# Fitting a nanobody to a type 4 pilus biogenesis protein

How do you grip a surface where hydrocarbon sits right beside charge? Our target, a type 4 pilus biogenesis protein from Neisseriaceae, offers strands and loops that mix leucines, alanines and aromatic rings with arginines and a threonine. A binder has to cover the greasy parts without stranding the polar ones.

Here is the target, possibly one domain of the protein: MMTTPDAPAKTLFLKIEDQAMLYHCYMPFLTHGGLFVPTEDLPDLGDEVFLSVEIGGENHVLPVRAAWINPARTSAQRPRGVGLAFGTQEACQKLKSLIEAELGNDIRSDRLTFTL

And here is our starting nanobody: QVQLQESGGGLVQPGGSLRLSCAASGDISLFEIMGWYRQSPGKQRELVATIVRSGYRYHVYSVKGRFTISRENAKNAWYLQMNSLKPEDTGVYYCHALDEEFNVSWGQGTQVTVSS

The predicted pose of the binder on its target:
């Protein structure tokens, strides 16, 4: 029997309410960018999921892959959650551009984030 | 498909040192993330240390100052130098990588036992 495509991927939700939160969640060290989602609902590394993220009152839904796991909260700067890598898809790259425009020079800051 | 193989585990007394190695079958200069996880008996696998493509290194708080991740792109390998080992460091250590297409690879694991 031929294998069929997997069931629909899980969706994770993130609401970014201000620039400080955007800074902490953004993962500029990935080639195509990414966002960290504080969550109790951890996928496995490499899983394909959908991210539904609200920034500035606008919602974005994009396919992403789990690239980073904080399995337990170790500090306010290290919440439990998953870092989601953007791919080359148009939706991902449009959001990456929007985030980087919003963050400006902070994308090169060495201040702590939720991941690095 | 990238294959990863750990080596360097073993039995050591508290305060001792071990150096773990992860050899990769692919060109690690292209990998987005390379790192080490560990799994203690009865617990979930947890992140220990990561090195990203740019060379930036991260170590979890419980090992910071005692463990050091490093890599040698020319040898397609990365390492975990573990000093001042404690019984709570006991577990199976897995190397992992996220390649340029965000495919995840894991090693088979190497046992580290720290026993007085």

Numbering runs sequentially along each chain, without an antibody scheme. All the structures and effects on binding are computed, and none is measured. Every substitution is in the nanobody, and we compare each design with the best so far, the working design.

## The Ala67 strand and neighboring loops

We begin with Leu98Trp, and predicted binding is sharply reduced. Leu98, in CDR3, rests on the target's Ala67, whereas the tryptophan variant finds no reliable placement. An indole may simply be too bulky here.

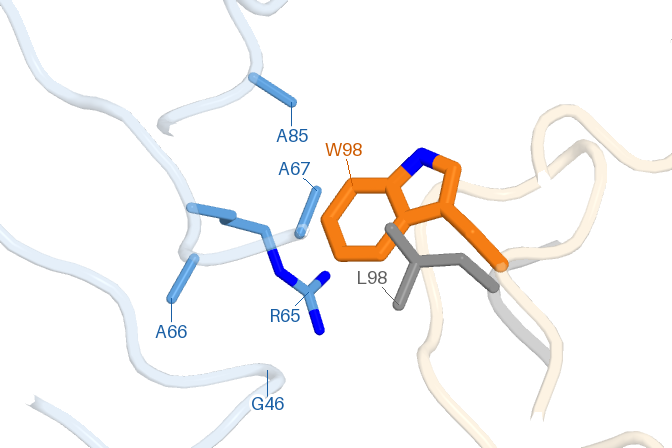
Leu98Trp near target Ala66 and Ala67, with the old side chain gray, the new one orange and target residues blue. Here and below, any dashes link polar atoms that lie close in one sampled model; the description keeps to bonds found in a majority of the models.

With Val52Ile, in CDR2, the modelled interaction gets weaker. Both side chains lie against the target's Phe29 and Leu116. Farther away, the binder's Glu101 and Asn103 lose hydrogen bonds to target Arg65, though Phe102 gains one through its backbone. Perhaps the larger branched residue nudges the whole nanobody.

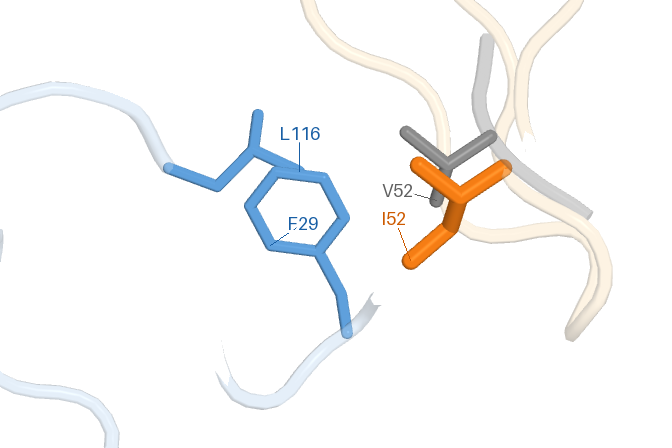
Val52Ile beside target Phe29 and Leu116.

Ile33Arg is expected to be a much weaker binder. The CDR1 isoleucine touches the target's Leu30 and Ala67, and with arginine the binding geometry becomes uncertain. A long, charged side chain probably suits that nonpolar patch poorly.

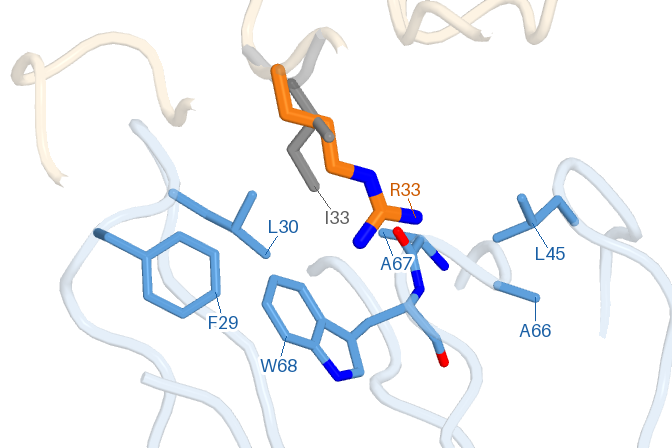
Ile33Arg, overlaid on the earlier pose, near target Leu30 and Ala67.

For Glu32Arg/Thr50Ser, predicted affinity is far lower, with no convincing complex. In CDR1, Glu32 hydrogen-bonds to target Thr31, including its backbone, while Thr50 in CDR2 leans on target Trp68. We have reversed a charge and removed a methyl group, and either could matter.

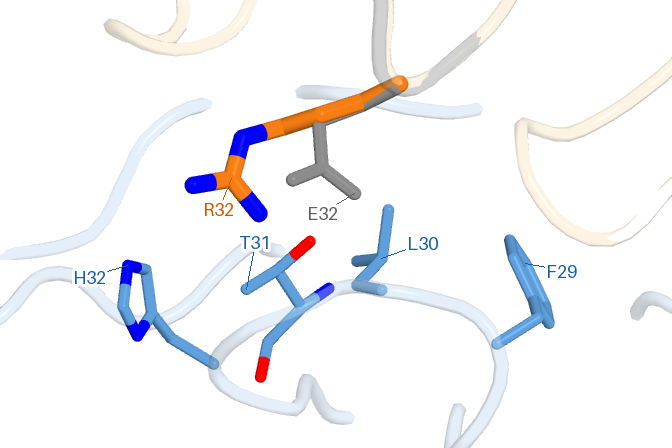
Glu32Arg, overlaid on the earlier pose, near target Leu30 and Thr31.

Tyr58Met/Leu98Glu also greatly reduces predicted binding, and its placement is unresolved. It removes a CDR2 ring that lies against the target's Trp68, Arg78 and Leu116, and puts a carboxylate where leucine met Ala67. Both are plausible costs, which this pair cannot separate.

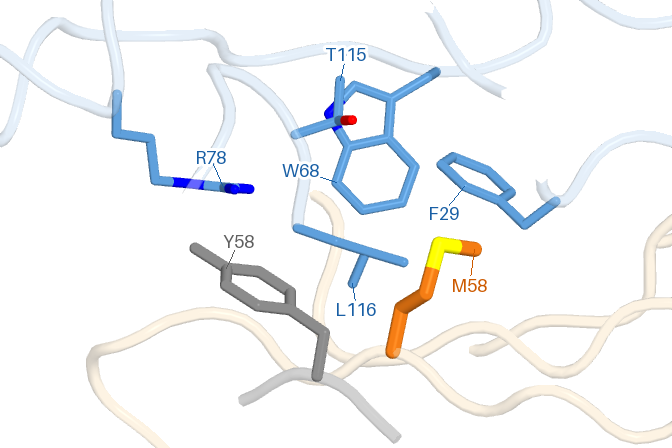
Tyr58Met among target Trp68, Arg78 and Leu116.

## CDR3 and the edge of CDR2

Next is Asn103Arg, and predicted binding is essentially unchanged. Asn103, in CDR3, hydrogen-bonds to the target's Arg65, while the arginine makes no lasting contact. That bond seems dispensable, perhaps because water can replace it. We keep asparagine.

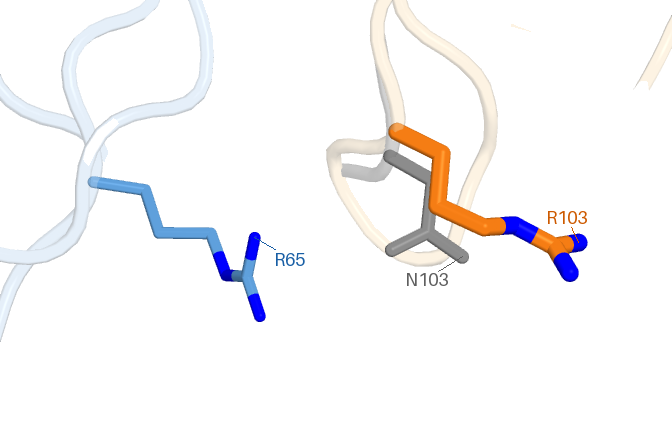
Asn103Arg near target Arg65.

With Ser54Asn, the modelled interaction gets stronger. This CDR2 serine has no persistent partner, and the longer asparagine just grazes target Phe29. Elsewhere, the binder's Leu98 picks up target Leu45, while its Trp106 lets go of Leu45 and its Tyr58 of Leu116. These shifts don't clearly explain the gain, but Asn54 joins the working design.

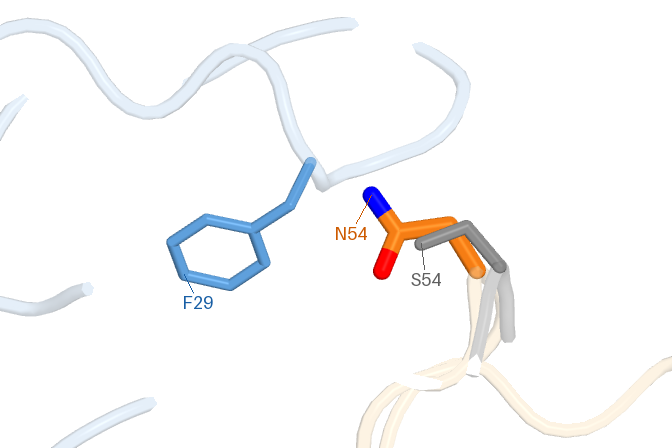
Ser54Asn beside target Phe29.

Now Phe102Ile, in CDR3: predicted affinity is higher. Phenylalanine touches the target's Leu30, Arg65, Ala67 and Ala85, and isoleucine keeps all but Leu30. The binder's Glu32 now reaches Leu30, and its Leu98 leaves Leu45. A compact aliphatic group may sit better over the alanines than a ring does. We carry Ile102 forward.

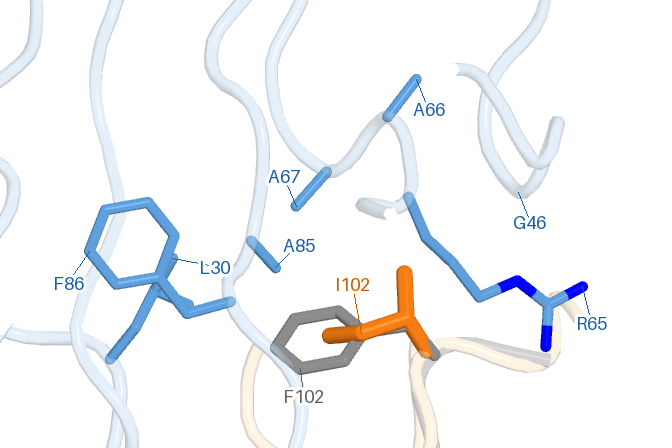
Phe102Ile near target Leu30, Arg65, Ala67 and Ala85.

Arg53Lys leaves predicted binding about the same. From CDR2, either side chain hydrogen-bonds to the target's Thr31, so a flexible, positive donor appears sufficient. The binder's Ile102 trades target Ala85 for His32, with no evident net effect. Arginine stays.

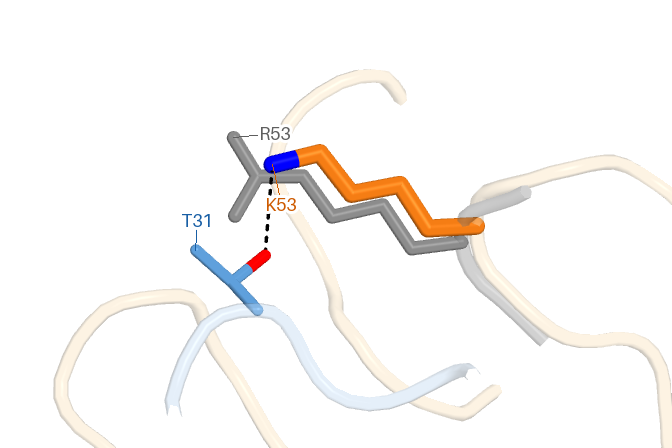
Arg53Lys beside target Thr31.

## The Leu30 and Ala67 patch

With Glu32Asp/Leu98Arg, the modelled interaction gets much weaker, and no dependable pose emerges. Aspartate keeps the charge but may be too short for glutamate's hydrogen bonds to target Thr31. Arginine brings charge to leucine's place on Ala67. We cannot assign the loss to either alone.

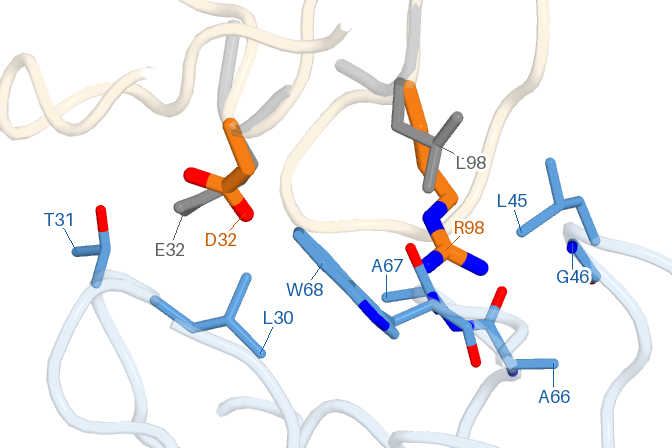
Glu32Asp/Leu98Arg, overlaid on the earlier pose, near target Thr31 and Ala67.

Leu98Pro lowers predicted affinity steeply, again without a settled complex. Proline lacks leucine's reach toward target Ala67, and it also restricts the backbone and removes an amide hydrogen. Being nonpolar is apparently not enough here.

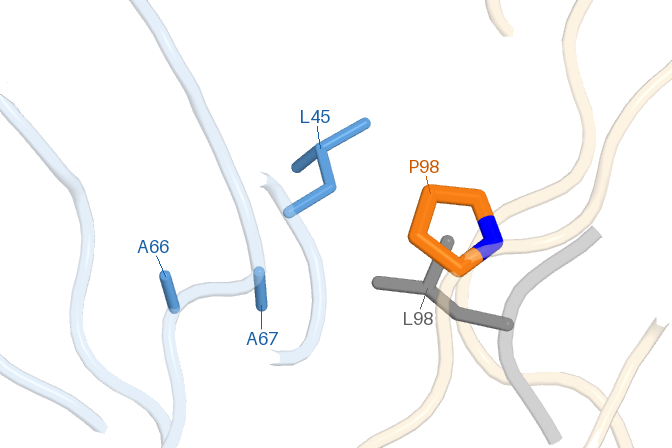
Leu98Pro, overlaid on the earlier pose, near target Leu45 and Ala67.

Ile33Val is expected to be a weaker binder. Isoleucine sits against the target's Ala67, whereas valine, one carbon smaller, only brushes Ala67 and Leu30. The likely cost is looser packing.

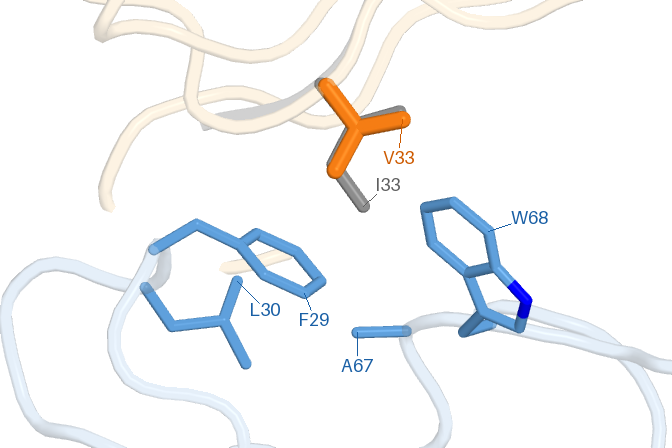
Ile33Val near target Leu30 and Ala67.

For Ile33Trp/Tyr56Val, predicted binding is greatly reduced. Trp33 keeps target Ala67 and adds Trp68, while Val56, in CDR2, loses tyrosine's light touch on Leu116. The binder's Leu47 also meets Trp68, and its Tyr58 gains a hydrogen bond to Arg78. So added contacts need not mean a better fit, and they don't tell us which substitution does the harm.

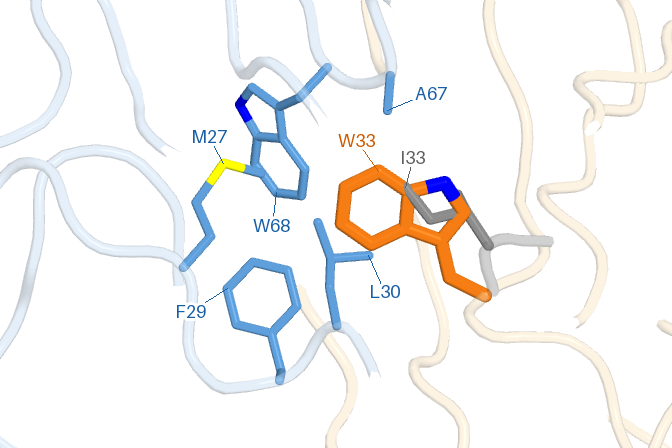
Ile33Trp near target Leu30, Ala67 and Trp68.

## The Phe29 and Thr31 loop

Arg53His/Tyr56Trp leaves predicted affinity roughly level. Histidine gives up arginine's hydrogen bond to target Thr31 and only skims Thr31 and Phe29. Tryptophan spreads over the target's Pro28, Phe29 and Leu116, where tyrosine scarcely reaches Leu116. A loss and a gain may be cancelling, and we adopt neither substitution.

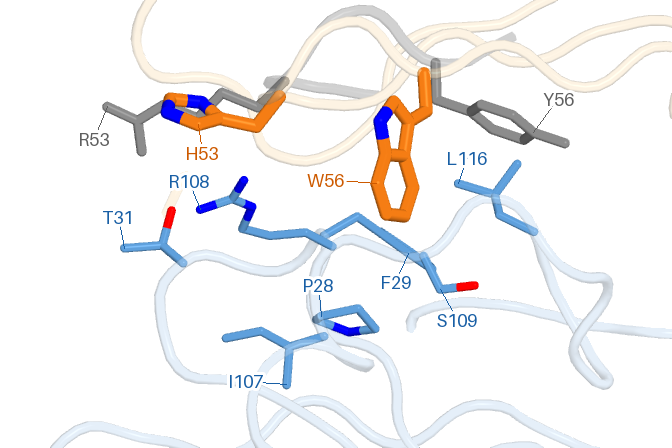
Arg53His/Tyr56Trp near target Pro28, Phe29, Thr31 and Leu116.

With Glu32Tyr, the modelled interaction gets far weaker, and the nanobody has no well-defined position. Glutamate lies along the target's Leu30 and Thr31 and hydrogen-bonds to the latter. A bulky, neutral phenol probably cannot reproduce that arrangement.

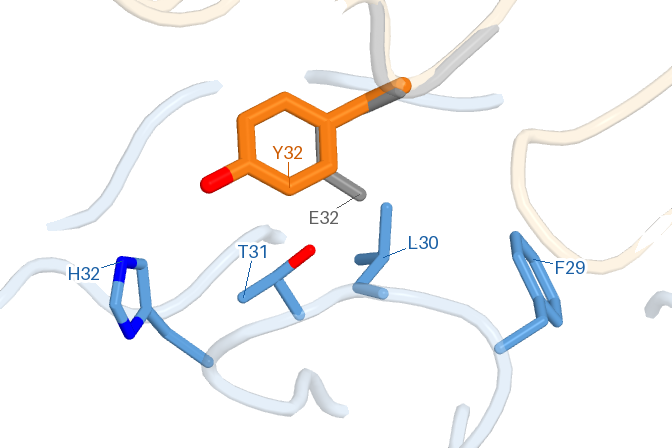
Glu32Tyr, overlaid on the earlier pose, near target Leu30 and Thr31.

Arg53Tyr is expected to be a much weaker binder, with no trustworthy pose. Arginine's hydrogen bond to target Thr31 is unlikely to be the whole story, since the histidine design loses it and holds level, albeit with Trp56 present. Tyrosine's larger rigid ring may be hard to accommodate.

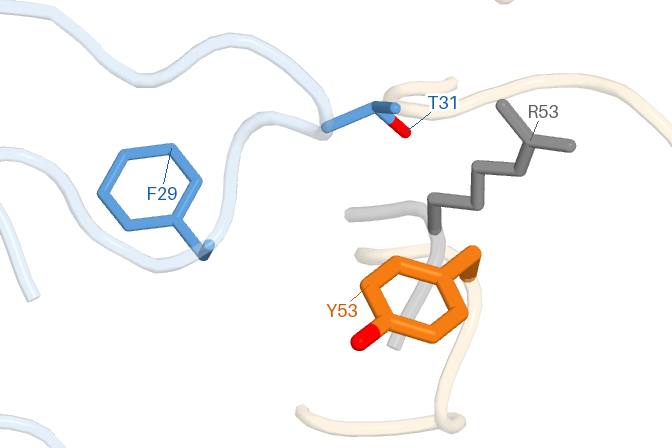
Arg53Tyr near target Phe29 and Thr31.

With Val52Met/Tyr56Trp, predicted binding is improved. Methionine keeps valine's partners on the target, Phe29 and Leu116, and extends to Trp68. Tryptophan again covers Pro28, Phe29 and Leu116. The binder's Asn54 settles onto Phe29, while its Tyr37 leaves Leu45. An unbranched, flexible chain may fit at position 52 where isoleucine does not, but neither substitution is tested alone, so we credit the pair and keep both.

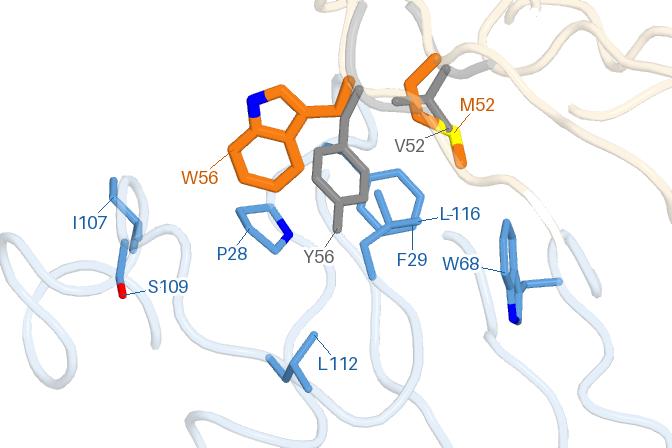
Val52Met/Tyr56Trp near target Pro28, Phe29, Trp68 and Leu116.

## What the target wants

Our best design is Val52Met/Ser54Asn/Tyr56Trp/Phe102Ile. Its modelled interface is confident, and its predicted affinity is far higher than that of the starting nanobody.

Its sequence is: QVQLQESGGGLVQPGGSLRLSCAASGDISLFEIMGWYRQSPGKQRELVATIMRNGWRYHVYSVKGRFTISRENAKNAWYLQMNSLKPEDTGVYYCHALDEEINVSWGQGTQVTVSS

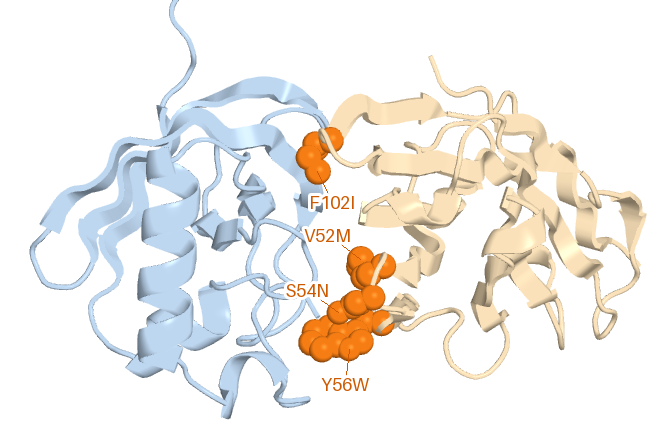
The whole complex, with the target pale blue, the nanobody pale orange and the side chains that differ from the start as orange spheres.

The predictions favor broad nonpolar cover over the target's Pro28, Phe29, Trp68 and Leu116. The binder supplies it with flexible Met52 and aromatic Trp56 together, with Asn54 alongside. Its Tyr58 and framework Leu47 also meet Trp68, and Tyr58 hydrogen-bonds to Arg78.

Around target Ala67, they favor medium-sized aliphatic side chains: leucine at binder position 98, isoleucine at 102, and isoleucine at 33, although Ile33 makes no steady contact in the best design. Nearby, the binder's Val104 covers target Leu45.

At target Thr31, they favor glutamate at binder position 32 and a flexible donor, arginine or lysine, at 53. Target Arg65 hydrogen-bonds with the binder's Glu101 backbone and with Asn103, though the asparagine appears replaceable.

They argue against tryptophan or proline at binder position 98, arginine or valine at 33, isoleucine at 52, and tyrosine at 32 or 53. Charge at 98 is also suspect, though it appears only in paired substitutions.